# Mutating a minibinder against the chaperone HybE

The target is HybE from Comamonadaceae, a chaperone involved in [NiFe]-hydrogenase assembly; the sequence used may represent just one domain. The binder is a helical miniprotein of 73 residues.

Target sequence: MRSTDSPVLSLRVKALAALYQHIASTRMQGIPLLNPAVQVEAVGFELVQADASDPEAPASGVGVLITPWFMNLVWLPLRRLDLAKQVGGKVPRYVGRECFEFIAAHEDDFGSYEACSLFSPVFEFENHQAAVATAQAVLDMLRQPASTAAQAALPQAPARRAFLFGRSSNVAAPGRGEAGRG

Starting binder: SIRSRFFKFNRKNLKKLIKILEDFLDVIDDDEVRELLRKLRELEKSDVDEEEFKKQFQEIFDKISDVLQKIIQ

The predicted pose of the binder on its target:
């Protein structure tokens, strides 16, 4: 997977973060759900591997969006789509080897996307860096090739022997604490 | 399962969440949030063991996420 090869994804991710920065400063101003230690940041967005069984599916990325009031997985089409009629609809999606129920969302000035809550509200994070570290740790866990069985069950990397994003985090050999986890 | 790995469903966090929902209800009066707050308060007073406490807290937290999503979106 070559997430860094998609400047289109990068632009969509920046637009998503800008949308939620605007929401944070407008619609969410004064709402007592906000954790002031946490800021808007998009973390670890990567292209979704194309599904050969559904060639009509819009090219998309997936990552984590952090805001002062939620941390969500976001399924993000590369094109601006108008699927406003589908808002609230539930869509099952694989992120790595795990299936999540995503909920369709739409903003007029941005387009359609899907979100799956990881944390709402986000009161446990003492600072922004802790929120970012958690978001990245969640993504690393979901994208981890556990003993090759996960890679075989999810043929998202047709050349899984090819070089991986985050090489050290994807190696099955014992890393800094992976072998010590329960 | 992800929440159980990265979120601590303990009594300290239960108390924090109760306070957050109390403050929320002072600004936005919502019957579903009020009912979830009632359930959190009942769990806080309960003498269930740690595994049952985590299970119930997580179930309530999941519902809070759904309700807040509807209200804010």
């Amino acid at each position: 997977m070559r997430s860094t090869d998609s400047p289109v994804l990068s632009l969509r991710v920046k637009a998503l973060a800008a949308l939620y920065q605007h929401i944070a400063s407008t619609r969410m101003q004064g709402i007592p759900l906000l954790n002031p230690a946490v800021q808007v940041e998009a973390v670890g967005f990567e292209l979704v591997q194309a599904d050969a069984s559904d060639p009509e599916a819009p090219a998309s990325g997936v990552g984590v969006l952090i805001t002062p009031w939620f941390m969500n997985l976001v399924w993000l089409p590369l094109r601006r789509l108008d699927l406003a009629k589908q808002v609230g609809g539930k869509v099952p999606r694989y992120v790595g080897r795990e299936c999540f129920e995503f909920i369709a969302a739409h903003e007029d000035d941005f387009g359609s996307y899907e979100a799956c809550s990881l944390f709402s509200p986000v009161f446990e994070f003492e600072n922004h860096q802790a929120a970012v570290a958690t978001a990245q740790a969640v993504l690393d866990m979901l994208r981890q090739p556990a003993s090759t069985a996960a890679q075989a069950a999810l043929p998202q990397a047709p050349a899984r022997r090819a070089f991986l994003f985050g090489r050290s985090s994807n190696v099955a050999a014992p890393g800094r604490g992976e072998a010590g986890r329960g | 399962s992800i929440r159980s790995r990265f979120f601590k469903f303990n009594r300290k966090n239960l108390k924090k969440l109760i306070k957050i929902l109390e403050d929320f209800l002072d600004v936005i009066d919502d019957d579903e949030v009020r009912e979830l707050l009632r359930k959190l308060r009942e769990l806080e007073k309960s003498d269930v063991d740690e595994e049952e406490f985590k299970k119930q807290f997580q179930e309530i937290f999941d519902k809070i996420s759904d309700v807040l999503q509807k209200i804010i979106q």

The site on the target is largely hydrophobic. It spans a helix bearing Thr134, Val138 and Met141, a strand through Ser117, Leu118 and Phe119, the following loop from Ser120 to Glu124, and another loop around Leu33. All structures and effects on binding here come from a prediction model, so they are presumably reasonable guesses, but none is a measurement.

## Q58F

Q: Binder Gln58, in helix 4, has no stable contact with the target. What does phenylalanine do here?

A: Predicted binding is essentially unchanged, and the starting design stays. Phe58 finds no lasting partner either, so its ring probably has nothing to contribute.

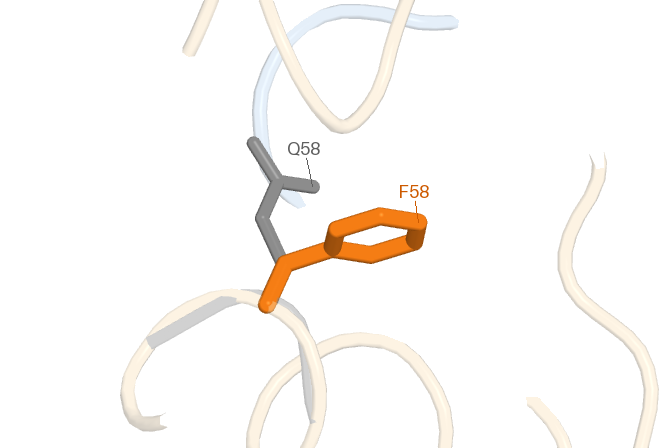
Q58F, with the old side chain gray and the new one orange; target residues, blue in the close-ups, are too distant to appear here. In every panel, a dashed line is a polar contact in that particular model; a bond that most other predictions lack is treated as absent in the text.

## F61Q

Q: Binder Phe61, also in helix 4, rests against target Ser120 and Pro121. How does glutamine compare?

A: The mutation reduces predicted binding and is dropped. Gln61 hydrogen-bonds to target Glu124, but the ring's packing is gone and the binder shifts. A polar contact seems a poor substitute for an aromatic surface against this loop.

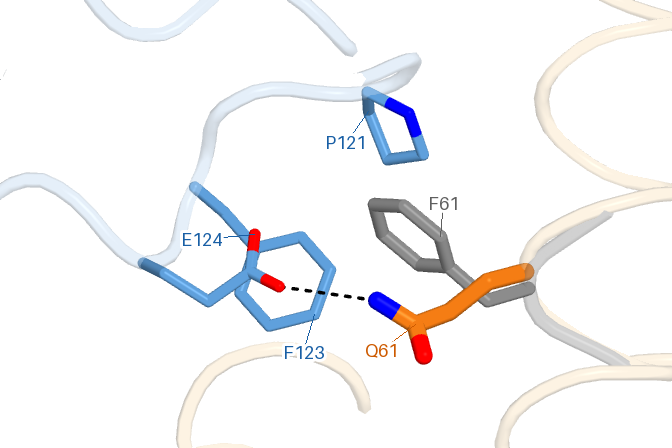
F61Q beside target Pro121, Phe123 and Glu124, with the old binder overlaid on the new pose.

## F6M

Q: In helix 1, binder Phe6 sits among target Phe119, Thr134, Ala137, Val138 and Met141. What happens with methionine?

A: Predicted binding is reduced, so Phe6 stays. Met6 no longer reaches target Ala137 or Val138. Although hydrophobic, a thin, flexible chain probably fills this space less well than a broad ring.

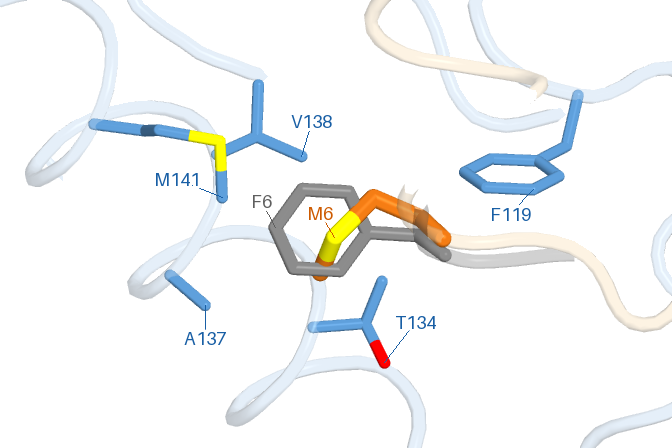
F6M among target Phe119, Thr134, Ala137, Val138 and Met141.

## F7M and Q73L

Q: Binder Phe7, in the loop after helix 1, lies against target Phe119, Phe123 and Glu124, while the terminal Gln73 only grazes target Ala105. How does a mutant with Met7 and Leu73 fare?

A: Predicted binding improves, and this mutant becomes the best design so far. Met7 keeps the same partners, Leu73 packs against target Ala105, and binder Phe61 now reaches target Phe119 and Phe123. Binder Gln69 also bonds to the backbone of target Ala115. The surfaces may fit more closely, but neither mutation can be credited alone.

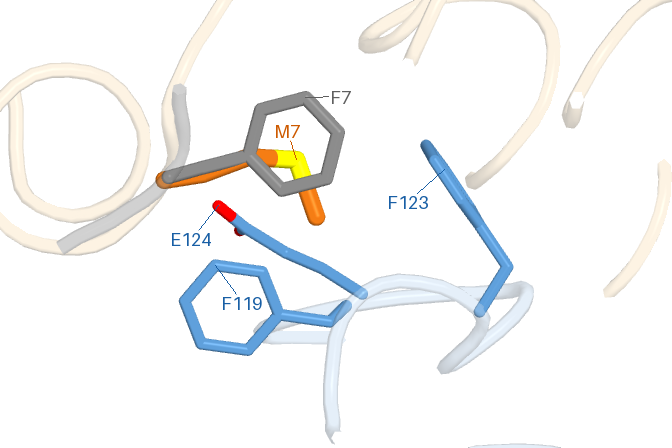
F7M near target Phe119, Phe123 and Glu124, with the old binder overlaid on the new pose.

## F6M alongside Met7 and Leu73

Q: In the best design so far, binder Phe6 touches target Thr134, Ala137, Val138 and Met141. What does methionine do in this setting?

A: It again reduces predicted binding and is discarded. Met6 misses target Val138, and binder Ile2 loses target Met141. Both methionine mutants give up Val138, suggesting that the ring's reach across this helix matters.

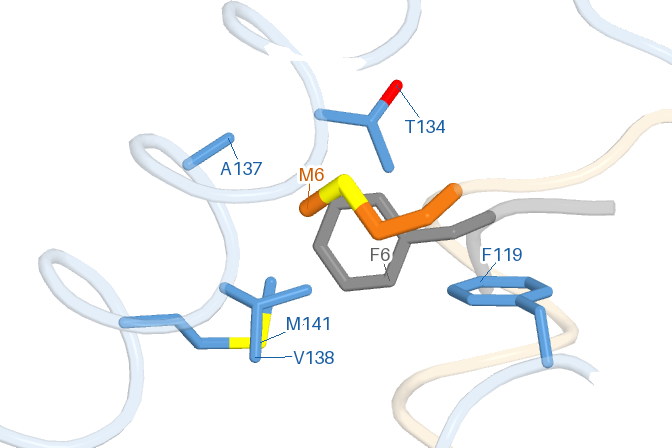
F6M with target Phe119, Thr134, Ala137, Val138 and Met141.

## I2M and F61K

Q: Binder Ile2, in helix 1, nestles among target Phe100, Leu118, Val138, Met141 and Leu142. Binder Phe61 contacts target Phe119, Ser120 and Phe123. What follows from Met2 and Lys61?

A: Predicted binding is greatly reduced, and neither is kept. Met2 loses target Phe100 and Leu118. Lys61 retains target Phe123 and forms a salt bridge with Glu124, while binder Lys8 and Asn13 lose their hydrogen bonds to that glutamate. Lost packing and displaced bonds could both contribute.

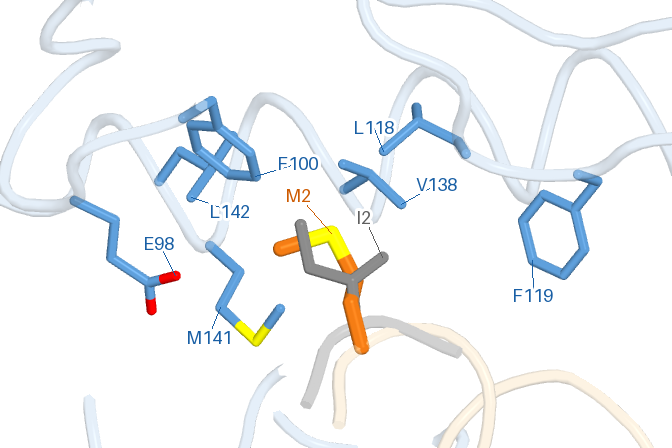
I2M with target residues including Phe100, Leu118, Val138, Met141 and Leu142.

## N13W and L68Y

Q: Binder Asn13, in helix 2, touches target Phe123 and hydrogen-bonds to Glu124. Binder Leu68, in helix 4, meets target Leu33. What is the effect of Trp13 and Tyr68?

A: The pair sharply reduces predicted binding and is set aside. Trp13 lies against target Phe123 and Glu124 without the hydrogen bond. Tyr68 bonds to the backbone of target Leu33 and adds packing with Trp69 and Pro121. However, the binder moves, breaking the bonds from its Arg3 to target Leu118 and its Lys8 to target Glu124. Either bulky ring might be responsible.

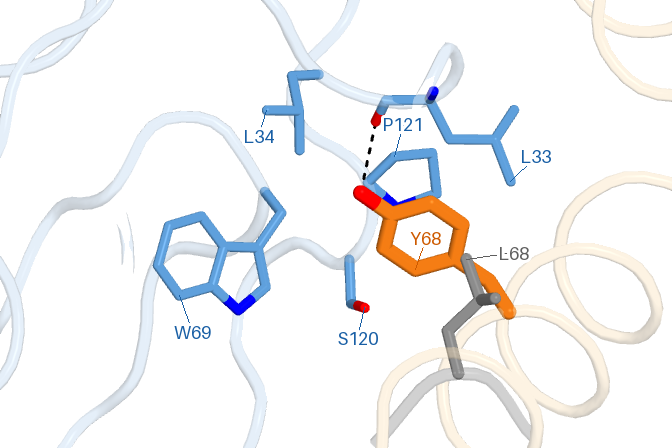
L68Y near target Leu33, Trp69, Ser120 and Pro121.

## R3N

Q: From helix 1, binder Arg3 hydrogen-bonds to the backbone of target Ser117 and Leu118 and leans on Phe119. How does asparagine perform?

A: Predicted binding is reduced, so arginine remains. Asn3 merely brushes target Leu118 and Phe119. It can donate hydrogen bonds, but is probably too short to deliver them to this strand.

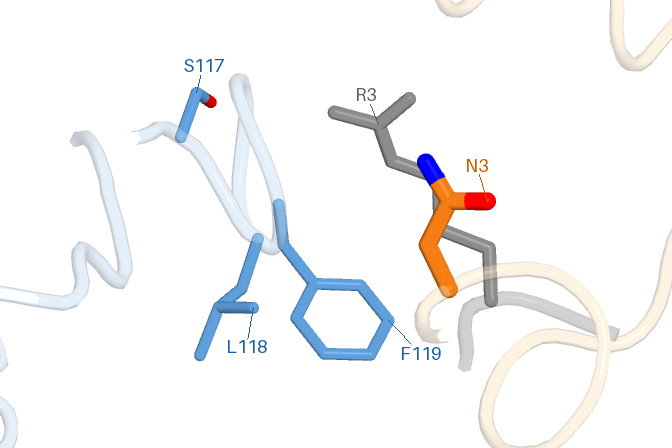
R3N beside target Ser117, Leu118 and Phe119.

## L68Q

Q: Binder Leu68 makes a hydrophobic contact with target Leu33. What if it becomes glutamine?

A: This mutant shows reduced predicted binding and goes no further. Gln68 keeps target Leu33, adds Ser120 and Pro121, and bonds to the backbone of Trp69. Yet the pose changes, and the bonds from binder Arg3 to target Ser117 and binder Asn13 to target Glu124 disappear. As in the Tyr68 mutant, local gains may come at the expense of the overall fit.

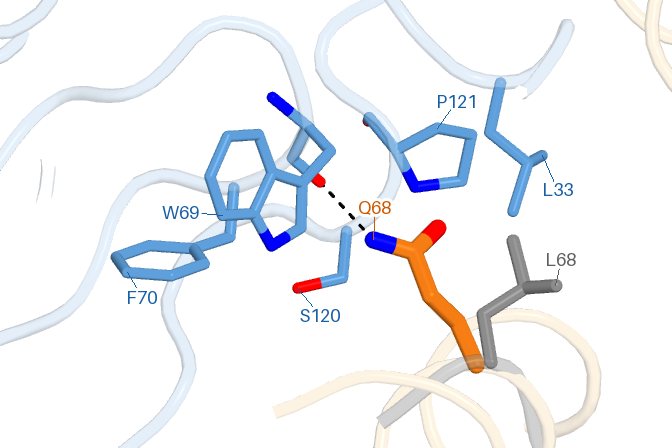
L68Q near target Leu33, Trp69, Ser120 and Pro121, with the old binder overlaid on the new pose.

## R5Q and N13F

Q: Binder Arg5, in helix 1, rests on target Met141, and binder Asn13 contacts target Phe123 and bonds to Glu124. How do Gln5 and Phe13 fare together?

A: Together they reduce predicted binding, leaving the best design so far in place. Gln5 hardly reaches target Met141, and Phe13 touches Glu124 but cannot hydrogen-bond through its ring. The binder shifts, and its Lys8 loses the backbone bond to target Glu124. The Trp13 mutant loses the same bonds, which casts suspicion on position 13 without isolating it.

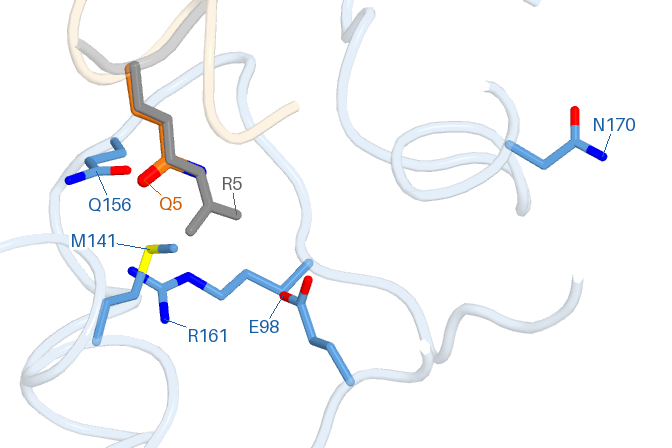
R5Q with target residues including Glu98 and Met141.

## F61Y

Q: Binder Phe61 lies against target Phe119, Ser120 and Phe123. What does tyrosine's extra hydroxyl do?

A: Predicted binding is improved, making this mutant the best design so far. Tyr61 packs against target Ser120, Pro121 and Phe123 and hydrogen-bonds to the backbone of Ser120 and Pro121. Unlike glutamine or lysine, it adds polar contacts while keeping the ring, which likely explains the gain.

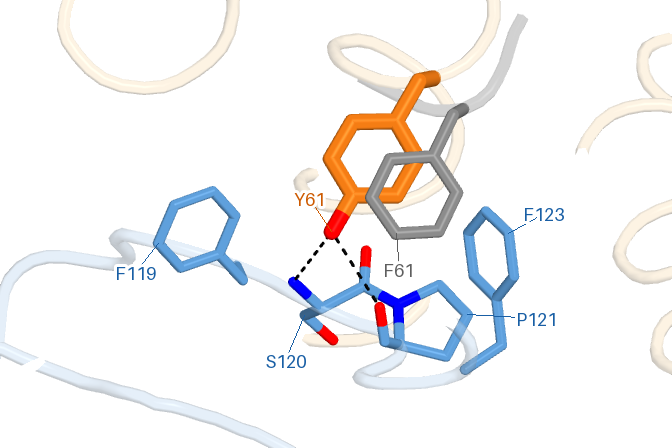
F61Y beside target Phe119, Ser120, Pro121 and Phe123.

## R3A and L68I

Q: Binder Arg3 now bonds to target Ser117 and the Leu118 backbone and touches Phe119, while binder Leu68 contacts target Leu33 and Pro121. What comes of Ala3 and Ile68?

A: A large reduction in predicted binding follows, and both are dropped. Ala3 keeps only target Phe119, Ile68 keeps only target Leu33, and the binder changes position. Losing arginine's bonds is a plausible cause, given R3N, though isoleucine's different branching may add to it.

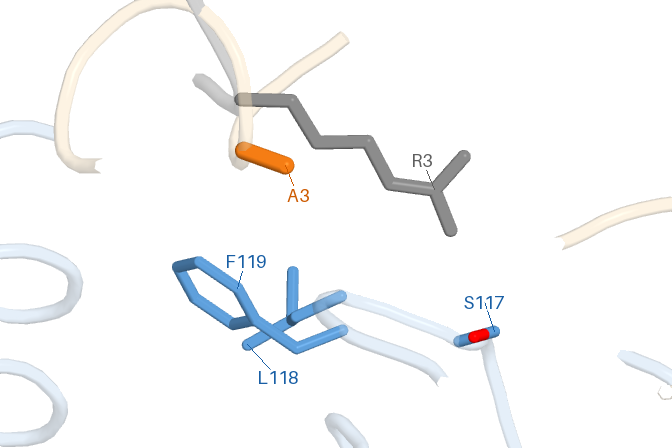
R3A beside target Ser117, Leu118 and Phe119.

## I2P

Q: Binder Ile2 now contacts target Phe100, Leu118, Val138 and Met141. How does proline behave here?

A: Proline reduces predicted binding, so Ile2 stays. Pro2 loses target Met141 and the pose shifts. Like methionine, it covers only part of the patch, which suggests that isoleucine's size and branched shape suit the spot.

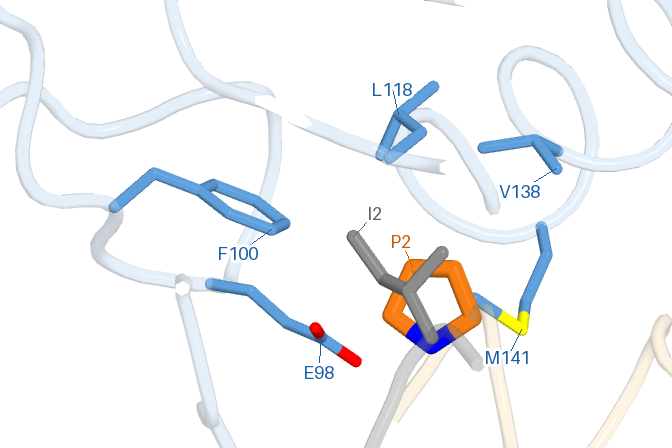
I2P among target Phe100, Leu118, Val138 and Met141, with the old binder overlaid on the new pose.

## R5Q

Q: Binder Arg5 lies against target Met141. What does glutamine do on its own?

A: Predicted binding is about the same, and Arg5 is retained. Gln5 makes only glancing contact with target Met141, so this packing seems dispensable. That points toward N13F as the cause of the earlier paired loss, although the design has since gained Tyr61.

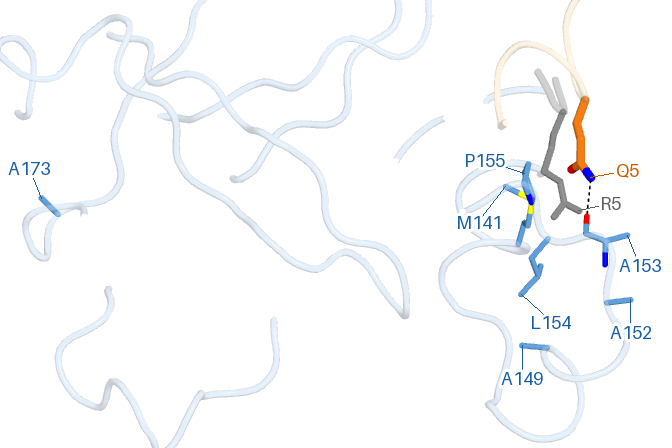
R5Q with target residues including Met141, Ala152 and Leu154.

## R3F

Q: Binder Arg3 bonds to target Ser117 and Leu118 and rests on Phe119. What happens with an aromatic ring in its place?

A: Predicted binding is reduced, and the mutant is not kept. Phe3 packs against target Phe100, Leu118, Phe119 and Val138, but binder Ile2 loses most of those same partners. The ring apparently takes over its neighbor's place while giving up the strand hydrogen bonds, which asparagine and alanine also fail to make.

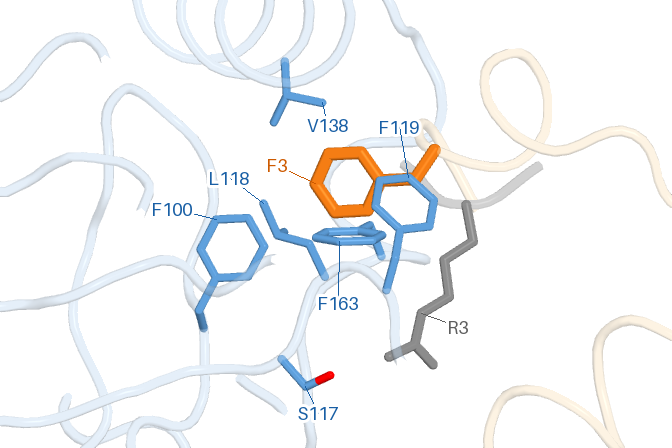
R3F among target residues including Phe100, Leu118, Phe119 and Val138.

## S65T

Q: Binder Ser65, in helix 4, hydrogen-bonds to target Ser117 and touches Ser120. What does threonine change?

A: The mutation improves predicted binding and is kept. Thr65 packs against target Ser117 and Phe119 and bonds to the Ser120 backbone, and binder Arg3 regains its bond to the Ser117 backbone. The added methyl probably fills a small gap while helping to orient the hydroxyl.

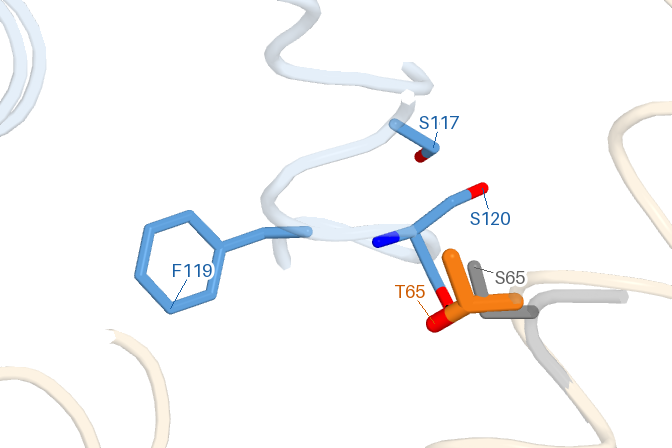
S65T beside target Ser117, Phe119 and Ser120.

## The final design

The best design overall carries F7M, F61Y, S65T and Q73L. Its predicted binding is greatly improved over the start, and its interface is modelled with confidence.

Final binder: SIRSRFMKFNRKNLKKLIKILEDFLDVIDDDEVRELLRKLRELEKSDVDEEEFKKQFQEIYDKITDVLQKIIL

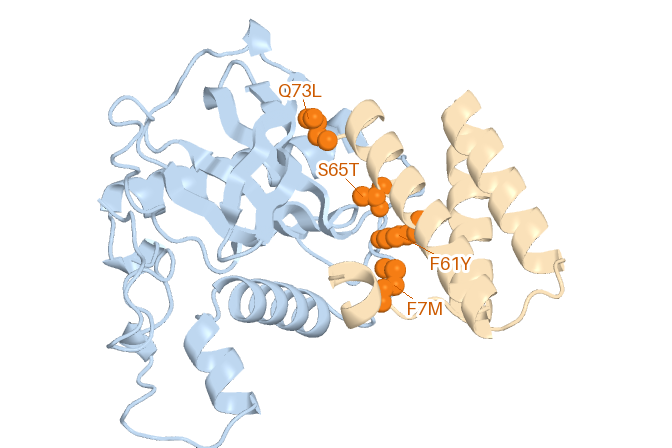
The final complex, with the target pale blue, the binder pale orange and the side chains that differ from the start as orange spheres.

## What this target wants from a binder

The predictions favor hydrophobic packing held in register by hydrogen bonds, many to the target's backbone. On binder helix 1, they favor branched Ile2 and aromatic Phe6 against the patch around target Val138 and Met141, with the long Arg3 reaching target Ser117 and Leu118. On helix 4, they favor Tyr61 and Thr65, which each combine packing with a hydroxyl near target Ser120, and Leu68 against target Leu33.

Binder Asn13 and the Lys8 backbone appear worth preserving as partners for target Glu124. Met7 and Leu73 are supported only as a pair, and positions 5 and 58 seem tolerant. Binder Leu17, Ile20 and Phe24 cover target Phe123 and Leu33, but are untested.

The predictions disfavor removing the ring at binder position 6 or 61, replacing Arg3, putting proline at position 2 and, less certainly, placing an aromatic residue at position 13. They also warn against mutations, such as L68Q, that gain nearby contacts while pulling the binder away from its existing hydrogen bonds.